The target is a DUF982 domain-containing protein from Labrys, possibly just one domain of it: MHVHIWSSPVRLKNGAGQPRIIATTEEAANFLLLNWPIETGEKFVEARRACLDVVNGIRPPDDARQAFIDACEEAGLSVVS

The starting binder is a nanobody, numbered sequentially along its chain: QVQLQESGGGLVQAGGSLRLSCAAAGRTSSIILMGWFRQAPGKEREFVGTMWSKTGAIYYADSVKGRFIISRDNAKNTVYLQMNSLKPEDTAVYYCAAVAFTGGPGDVSKYWGQGTQVTVSS

Backbone model:
Amino acid sequence: MHVHIWSSPVRLKNGAGQPRIIATTEEAANFLLLNWPIETGEKFVEARRACLDVVNGIRPPDDARQAFIDACEEAGLSVVS
Amino acid sequence: QVQLQESGGGLVQAGGSLRLSCAAAGRTSSIILMGWFRQAPGKEREFVGTMWSKTGAIYYADSVKGRFIISRDNAKNTVYLQMNSLKPEDTAVYYCAAVAFTGGPGDVSKYWGQGTQVTVSS
């Protein structure tokens, strides 16, 4: 199994539970594509694009990491690192 | 453009096993990931796990890790969820989901199956 690992993970507050830890582009894309809290947003669209570009080998993994952080902030998700 | 059909649900006693199947039809070459969600009565839909077509990467929710196994049969365009050591709290409707390209880069759509009931009795 080959994944696009980030230089450091992103931690998301998950309500009252344990933080969700996102360490790979594929994990971030799962969240963006399947369970994102908003339907629109410039950062949301860019994060989806960046993750897919990384998976296709076009961009470095940390581009998706930064785009994911930006999308989280846009959507009001708490990034706790 | 992508159709998903779950099967394999049923009634099983605690500690038992079930295998769910999700067959994909339509524009299956455009699918980038497939996965499983579940929804128990009165609860929000919960992520169970996903598999990525290109990389083969698999991700599980913590609540099922070590007990559930996702696999696929590429010849049949089918993803499986092997559920072992089932507990009453695993009782839910299980939904198959897929994400597929619909146009240019970043243009994707999400598709859901109709769901299959899994009931785990104590």

Every structure and binding change here is a computational prediction, not a measurement.

The first trial changes CDR1 leucine 33 to phenylalanine, where the leucine rests against target Leu34. Applied to this binder, the change is predicted to be neutral for binding. The ring reaches target Leu33 as well as Leu34, so this hydrophobic patch seems to accommodate either side chain. We keep the starting design.

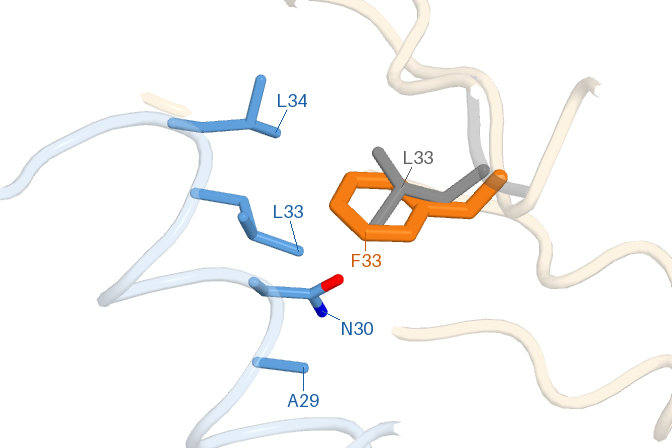
Binder leucine 33 to phenylalanine near target Asn30, Leu33 and Leu34, with the old side chain gray, the new one orange and target residues blue. Throughout, dashed lines are the polar contacts of just the one model drawn; some don't hold up in repeat predictions, and the text doesn't count them.

Next come leucine 33 to glycine, glycine 56 to arginine, glycine 106 to alanine and lysine 110 to aspartate. The binder's Leu33 and Lys110 both lean on target Leu34, while its Gly56 grazes target Met1 and its Gly106 skims target Arg48 and Leu52. Predicted affinity falls, and the set is dropped. The variant cannot be placed reliably. Removing nonpolar cover from Leu34 is a plausible cause, but the changes cannot be separated.

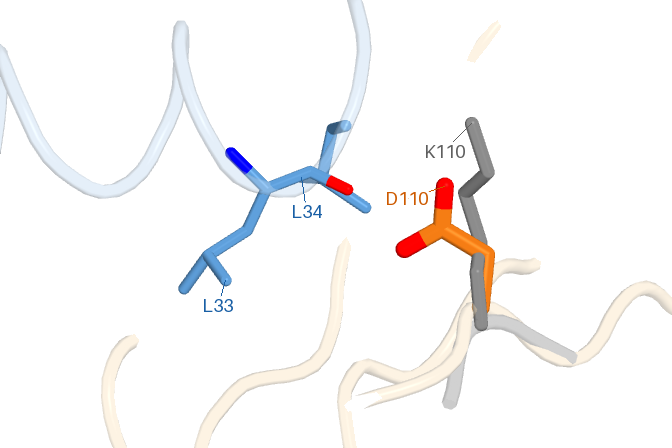
Binder lysine 110 to aspartate, overlaid on the earlier pose, beside target Leu33 and Leu34.

We then have threonine 50 to histidine in CDR2 and glycine 106 to tryptophan in CDR3. The threonine sits against target Asn30 and hydrogen-bonds to it, while the glycine only brushes target Arg48 and Leu52. Under this variant, interaction with the target is expected to be disfavoured, so neither change stays. The binding geometry is uncertain, and either larger ring might crowd the interface.

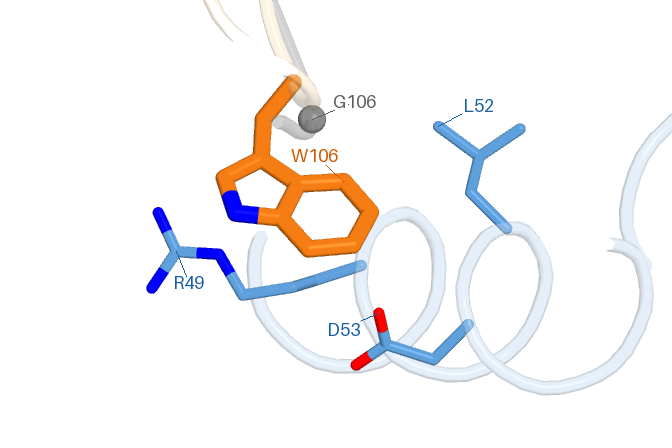
Binder glycine 106 to tryptophan, with target Arg49, Leu52 and Asp53.

The following trial changes CDR2 tyrosine 59 to leucine. The tyrosine hydrogen-bonds to target Thr24 and lies against Glu26 and Glu27. The change is predicted to benefit binding, and this becomes the current lead. Leucine gives up the hydrogen bond but stays against both glutamates. A glutamate has a nonpolar stem beneath its charge, and leucine may fit those stems more comfortably than the ring does.

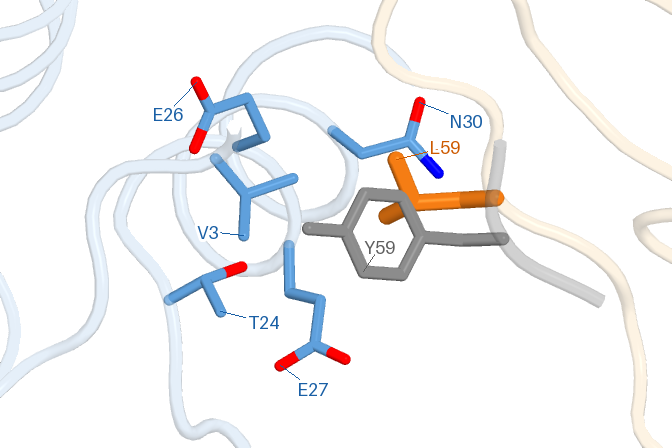
Binder tyrosine 59 to leucine, with target Thr24, Glu26, Glu27 and Asn30.

Now threonine 50 goes to glycine, removing the side chain that touches and hydrogen-bonds to target Asn30. Computed affinity is diminished against the current lead, which stands. No dependable pose emerges, but this single change suggests that the threonine helps seat the binder on the Asn30 helix.

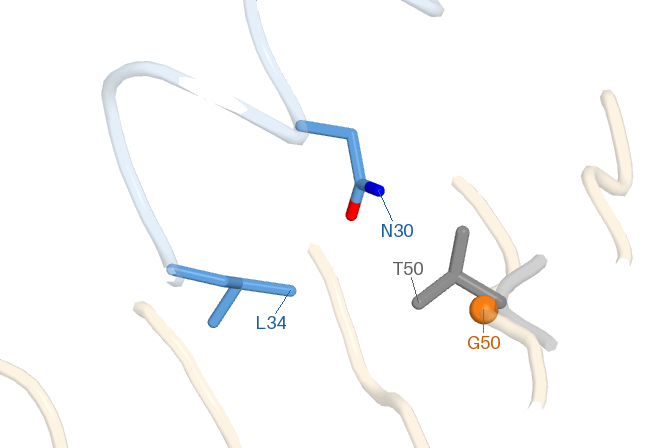
Binder threonine 50 to glycine, beside target Asn30 and Leu34.

In CDR3, proline 105 goes to arginine, at a position just within reach of target Arg49. The modelled interaction is essentially unaffected, and the proline stays. The arginine lies along target Arg49 and Asp53 and forms a salt bridge with the aspartate. It also brings its positive charge close to that of Arg49, so attraction and repulsion may cancel.

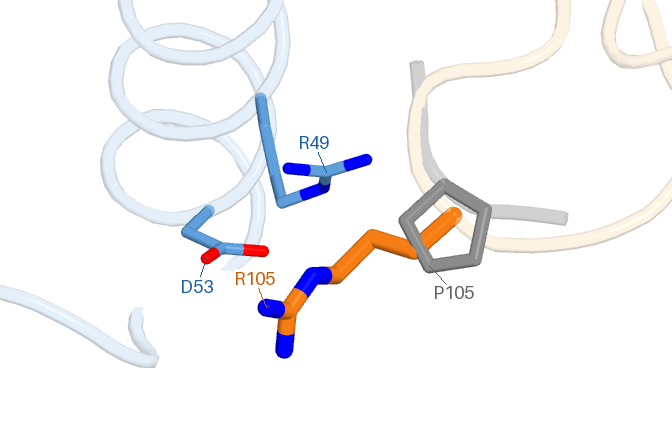
Binder proline 105 to arginine, with target Arg49 and Asp53.

The next trial pairs glycine 56 to serine with leucine 59 to glycine, both in CDR2. Gly56 is at the fringe of target Met1, and Leu59 rests on target Glu26 and Glu27. The pair is predicted to be detrimental to binding and is discarded. There is no trustworthy pose to inspect. Losing the leucine's packing could be responsible, though serine might also strain a loop that relies on glycine's flexibility.

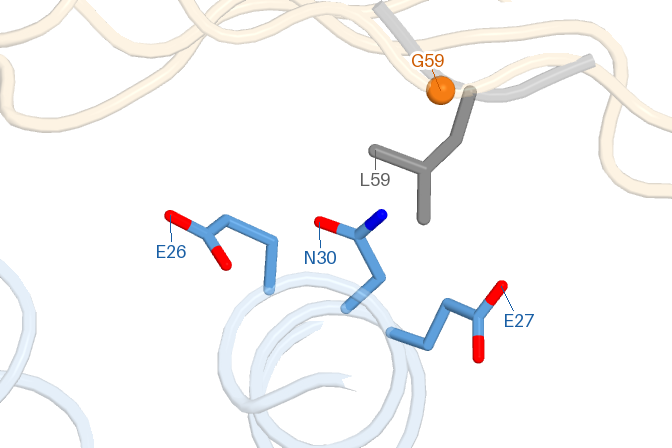
Binder leucine 59 to glycine, with target Glu26, Glu27 and Asn30.

Back in CDR3, glycine 106 goes to tyrosine and lysine 110 to arginine. In the current lead, the glycine's backbone hydrogen-bonds to target Arg48, and the lysine lies against target Leu34. Predicted affinity improves, and both changes enter the current lead. Tyr106 spreads over target Arg49, Leu52 and Asp53 and hydrogen-bonds to the aspartate, while the binder's Trp52 loses contact with Leu52. Arg110 stays on Leu34 and adds a salt bridge to Glu39, in a target loop. Each combines packing with a polar interaction, so either could contribute.

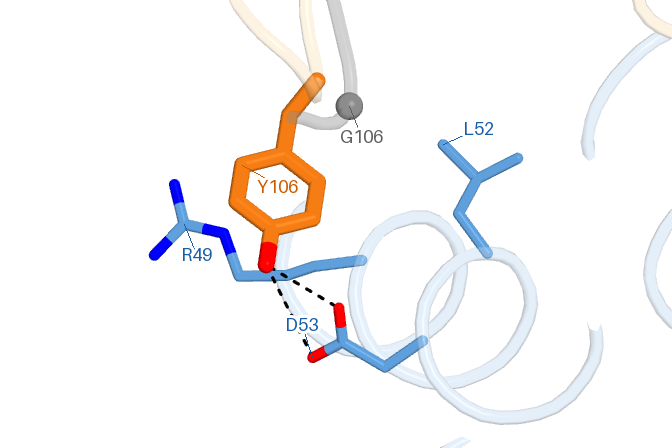
Binder glycine 106 to tyrosine, with target Arg49, Leu52 and Asp53.

Proline 105 to arginine returns in this new setting, where the proline lightly brushes target Leu52. Binding is expected to be about the same, so the current lead is unchanged. This time the arginine only skims target Leu52, Asp53 and Ile58, with no salt bridge. The position looks peripheral.

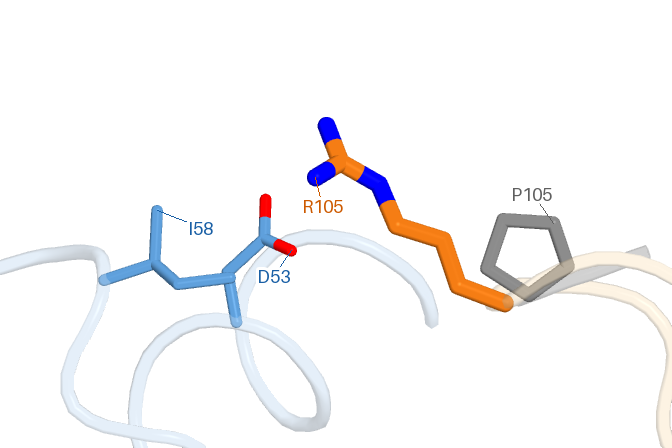
Binder proline 105 to arginine, near target Asp53 and Ile58.

Then tyrosine 106 goes back to glycine, taking away the ring that covers target Arg49, Leu52 and Asp53 and hydrogen-bonds to the last. The reversal is predicted to harm binding, so the tyrosine is kept. Glycine hardly reaches target Arg48, Arg49 and Leu52, and the return of the binder's Trp52 to Leu52 evidently does not compensate. This isolates a contribution from Tyr106, probably through both its ring and its hydroxyl.

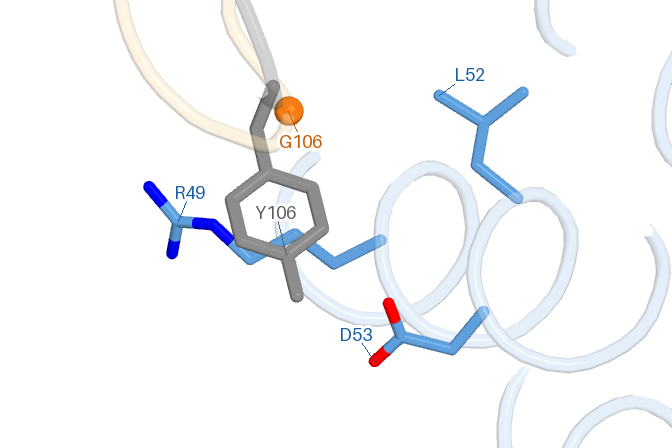
Binder tyrosine 106 to glycine, with target Arg49, Leu52 and Asp53.

Leucine 59, now touching target Glu26, Glu27 and Asn30, likewise goes back to tyrosine. Computed affinity drops relative to the current lead, and the leucine remains. Tyrosine restores the hydrogen bond to target Thr24 and keeps the glutamate contacts, but loses Asn30. Both directions of this swap agree, suggesting that fit against the helix matters more than that hydrogen bond.

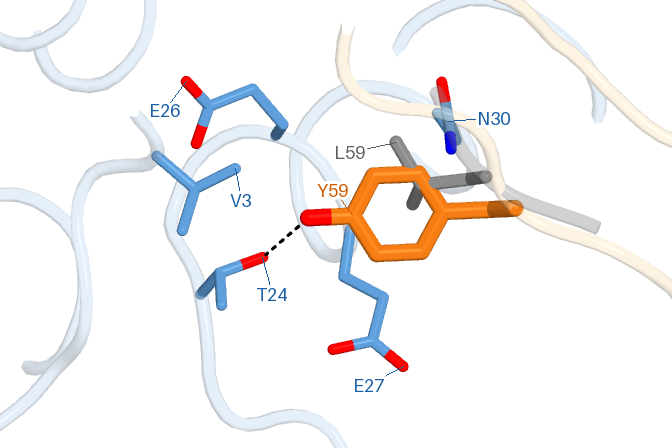
Binder leucine 59 to tyrosine, with target Thr24, Glu26, Glu27 and Asn30.

A broader trial combines threonine 50 to serine, leucine 59 to valine, valine 99 to leucine and proline 105 to serine. On the target, Thr50 touches and hydrogen-bonds to Asn30, Leu59 meets Glu26, Glu27 and Asn30, Val99 covers Leu33 and Leu34, and Pro105 grazes Leu52. The interaction is predicted to be strongly disfavoured, and the set is rejected. Ser50 keeps the hydrogen bond without the packing, Val59 loses Glu26, Leu99 loses Leu34, and Ser105 remains marginal. The binder's Trp52 also loses its hydrogen bond to Asn30. Binder Phe47 now meets Asn30 and Arg110 bonds to the Leu34 backbone, but the accumulated loosening along this helix apparently outweighs those gains.

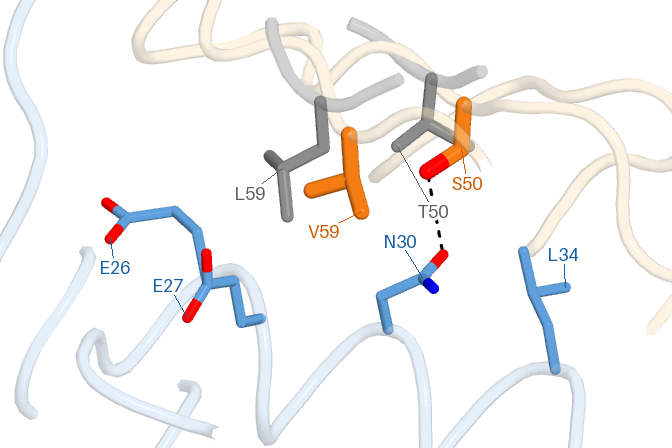
Binder leucine 59 to valine and threonine 50 to serine, with target Glu26, Glu27, Asn30 and Leu34.

Next are tryptophan 52 to tyrosine and arginine 110 to valine. The CDR2 tryptophan lies across target Glu26, Ala29, Leu33 and Val55 and hydrogen-bonds to Asn30, while the arginine touches target Leu34 and pairs with Glu39. Together they are predicted to be very detrimental to binding, and neither is kept. The variant's placement is unreliable. Tyrosine is smaller and lacks the indole nitrogen, and valine cannot form a salt bridge, so either loss could matter.

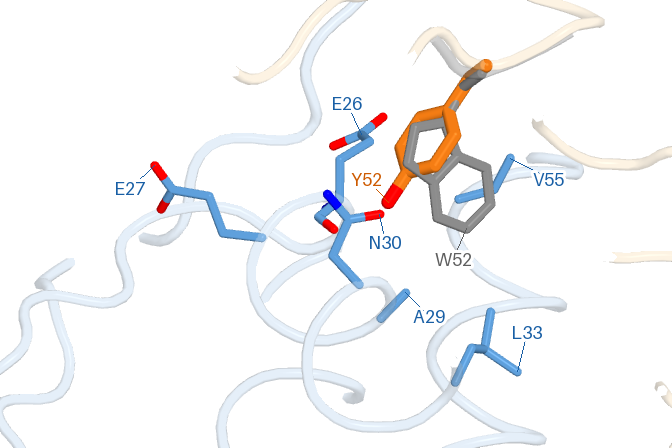
Binder tryptophan 52 to tyrosine, overlaid on the earlier pose, with target Glu26, Ala29, Asn30, Leu33 and Val55.

Another trial makes leucine 33 to phenylalanine, isoleucine 58 to threonine, leucine 59 to tyrosine and tyrosine 106 to glycine. The binder's Leu33 skims target Asn30, Leu33 and Leu34, and its Ile58 rests on target Met1. Leu59 meets target Glu26, Glu27 and Asn30, and Tyr106 covers target Arg49, Leu52 and Asp53. Modelled affinity falls sharply, leaving the current lead in place. Phe33 sits more firmly on its neighbours, but binder Trp52 leaves target Leu33 and Thr58 finds no lasting contact. Tyr59 again trades Asn30 for Thr24, and Gly106 only grazes Leu52. Those last two changes were each unfavourable alone and probably explain much of the loss.

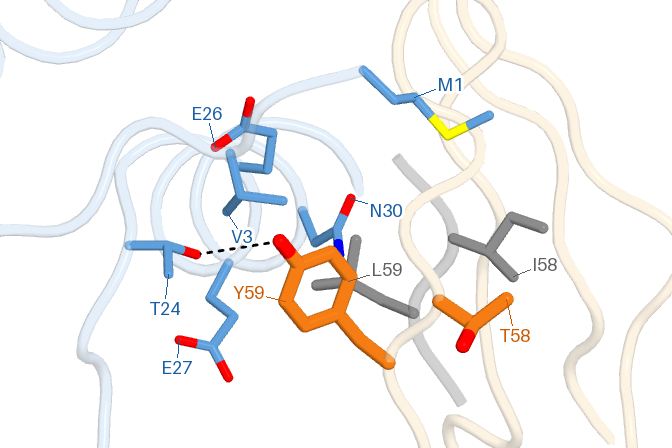
Binder leucine 59 to tyrosine and isoleucine 58 to threonine, with target Met1, Thr24, Glu26, Glu27 and Asn30.

Leucine 33 to phenylalanine is then combined with threonine 55 to serine, phenylalanine 101 to tyrosine and proline 105 to arginine. Binder Leu33 lightly touches target Asn30, Leu33 and Leu34, Thr55 shares a backbone hydrogen bond with target His2, and Phe101 and Pro105 brush target Leu52. The interaction is expected to be favoured, and the whole set joins the current lead. Phe33 settles against the residues the leucine skimmed, although binder Trp52 loses target Leu33. Ser55 merely grazes target Met1 and His2, Arg105 stays peripheral, and the new hydroxyl of Tyr101 allows a hydrogen bond to target Asn56. That bond is a plausible source of the gain, but it is not tested alone.

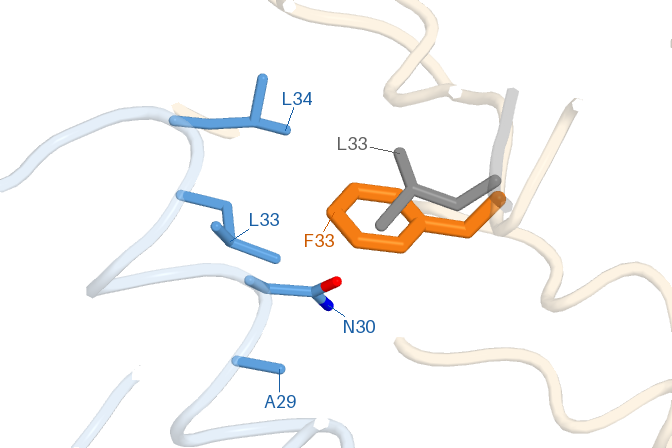
Binder leucine 33 to phenylalanine, with target Ala29, Asn30, Leu33 and Leu34.

At the base of CDR3, alanine 97, which touches target Leu34, goes to valine. This is predicted to be beneficial for binding and is carried forward. Valine meets the same leucine, and its extra methyl groups probably fill the space better. The interface also shifts: binder Trp52 gains packing against target Asn30 as Phe33 loses it, Ser55 hydrogen-bonds to target Glu26, and Ala57 moves against that glutamate.

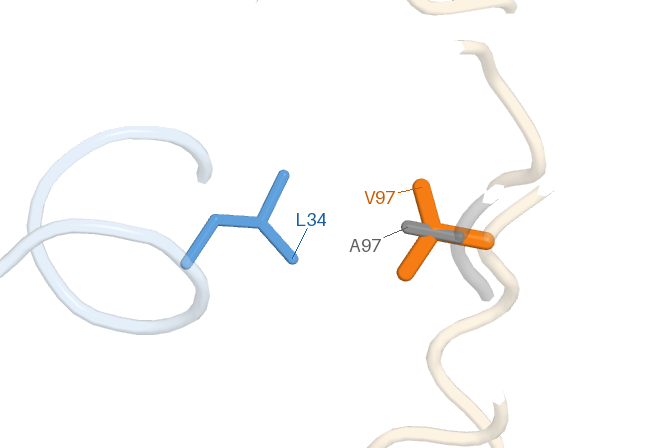
Binder alanine 97 to valine, beside target Leu34.

Now serine 29 goes to aspartate in CDR1 and serine 53 to lysine in CDR2, where neither serine has a persistent target contact. Predicted affinity is retained, and the current lead stays as it is. Neither new charge finds a partner on the target, which probably explains the indifference, although binder Val99 slips off target Leu33.

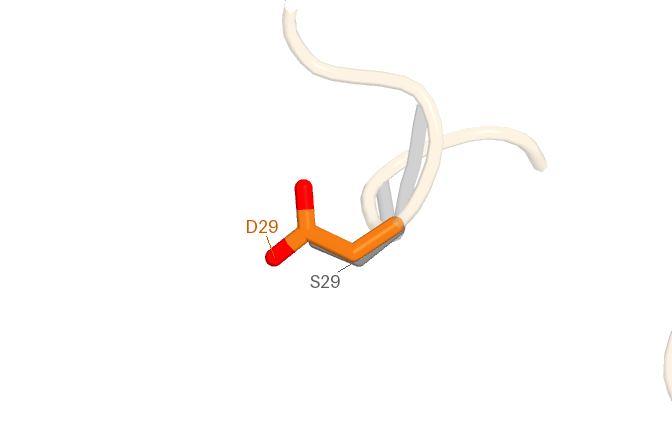
Binder serine 29 to aspartate, with no target residue close enough to draw.

The next pair is tyrosine 106 to glycine and arginine 110 to leucine. The tyrosine covers target Arg49, Leu52 and Asp53, bonding to the aspartate. The arginine lies on target Leu34, hydrogen-bonds to the backbone of target Leu33 and pairs with Glu39. The modelled interaction is strongly disfavoured, and both changes are dropped. Gly106 only skims Arg48 and Leu52, while Leu110 keeps Leu34 but loses the polar links. Binder Phe47 gains Leu34, but Val99 and Val108 lose target Leu33 and Leu52, respectively. The loss exceeds that from removing Tyr106 alone in an earlier lead, hinting that the arginine matters too.

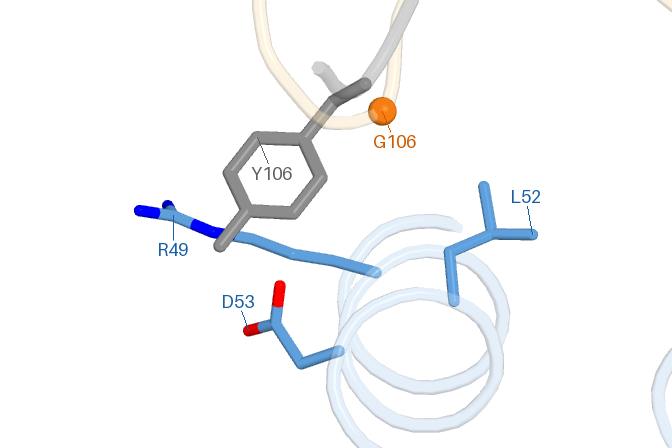
Binder tyrosine 106 to glycine, with target Arg49, Leu52 and Asp53.

The best design is therefore the one that acquired Val97, and it also carries Phe33, Ser55, Leu59, Tyr101, Arg105, Tyr106 and Arg110. It has a confidently modelled interface and is predicted to bind far better than the start: QVQLQESGGGLVQAGGSLRLSCAAAGRTSSIIFMGWFRQAPGKEREFVGTMWSKSGAILYADSVKGRFIISRDNAKNTVYLQMNSLKPEDTAVYYCVAVAYTGGRYDVSRYWGQGTQVTVSS

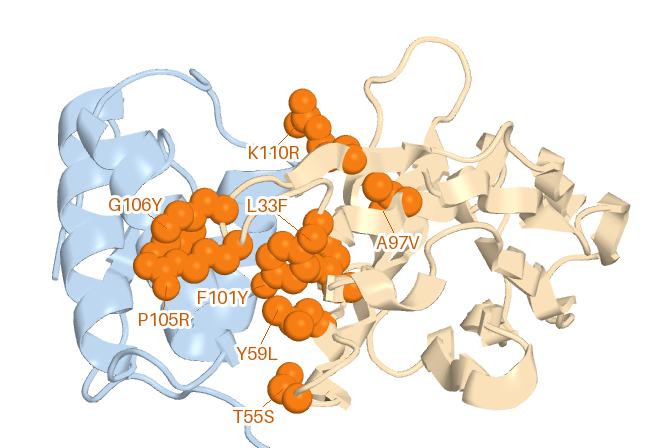
The final complex, with the target pale blue, the binder pale orange and side chains that differ from the start as orange spheres.

The predictions favour close, mostly nonpolar packing along the target helix running from Glu26 to Leu34. Target Leu34 is surrounded by binder Phe33, Phe37, Val97, Val99 and Arg110, with valine preferred to alanine at 97. Target Asn30 takes hydrogen bonds from binder Thr50 and the broad indole of Trp52, and target Glu26 and Glu27 suit leucine at 59 better than tyrosine.

On the other helix, the predictions favour tyrosine at binder 106, covering target Arg49 and Leu52 and bonding to Asp53. Binder Tyr101 reaching target Asn56 and Arg110 reaching target Glu39 also belong to the favoured design, though neither is tested alone. Avoid glycine at binder 50 or 106, and be wary of shrinking 52, 59 or 110. Added charge at 29, 53 or 105 shows no predicted benefit in itself, so a polar group seems most useful on a side chain that also fits the surface.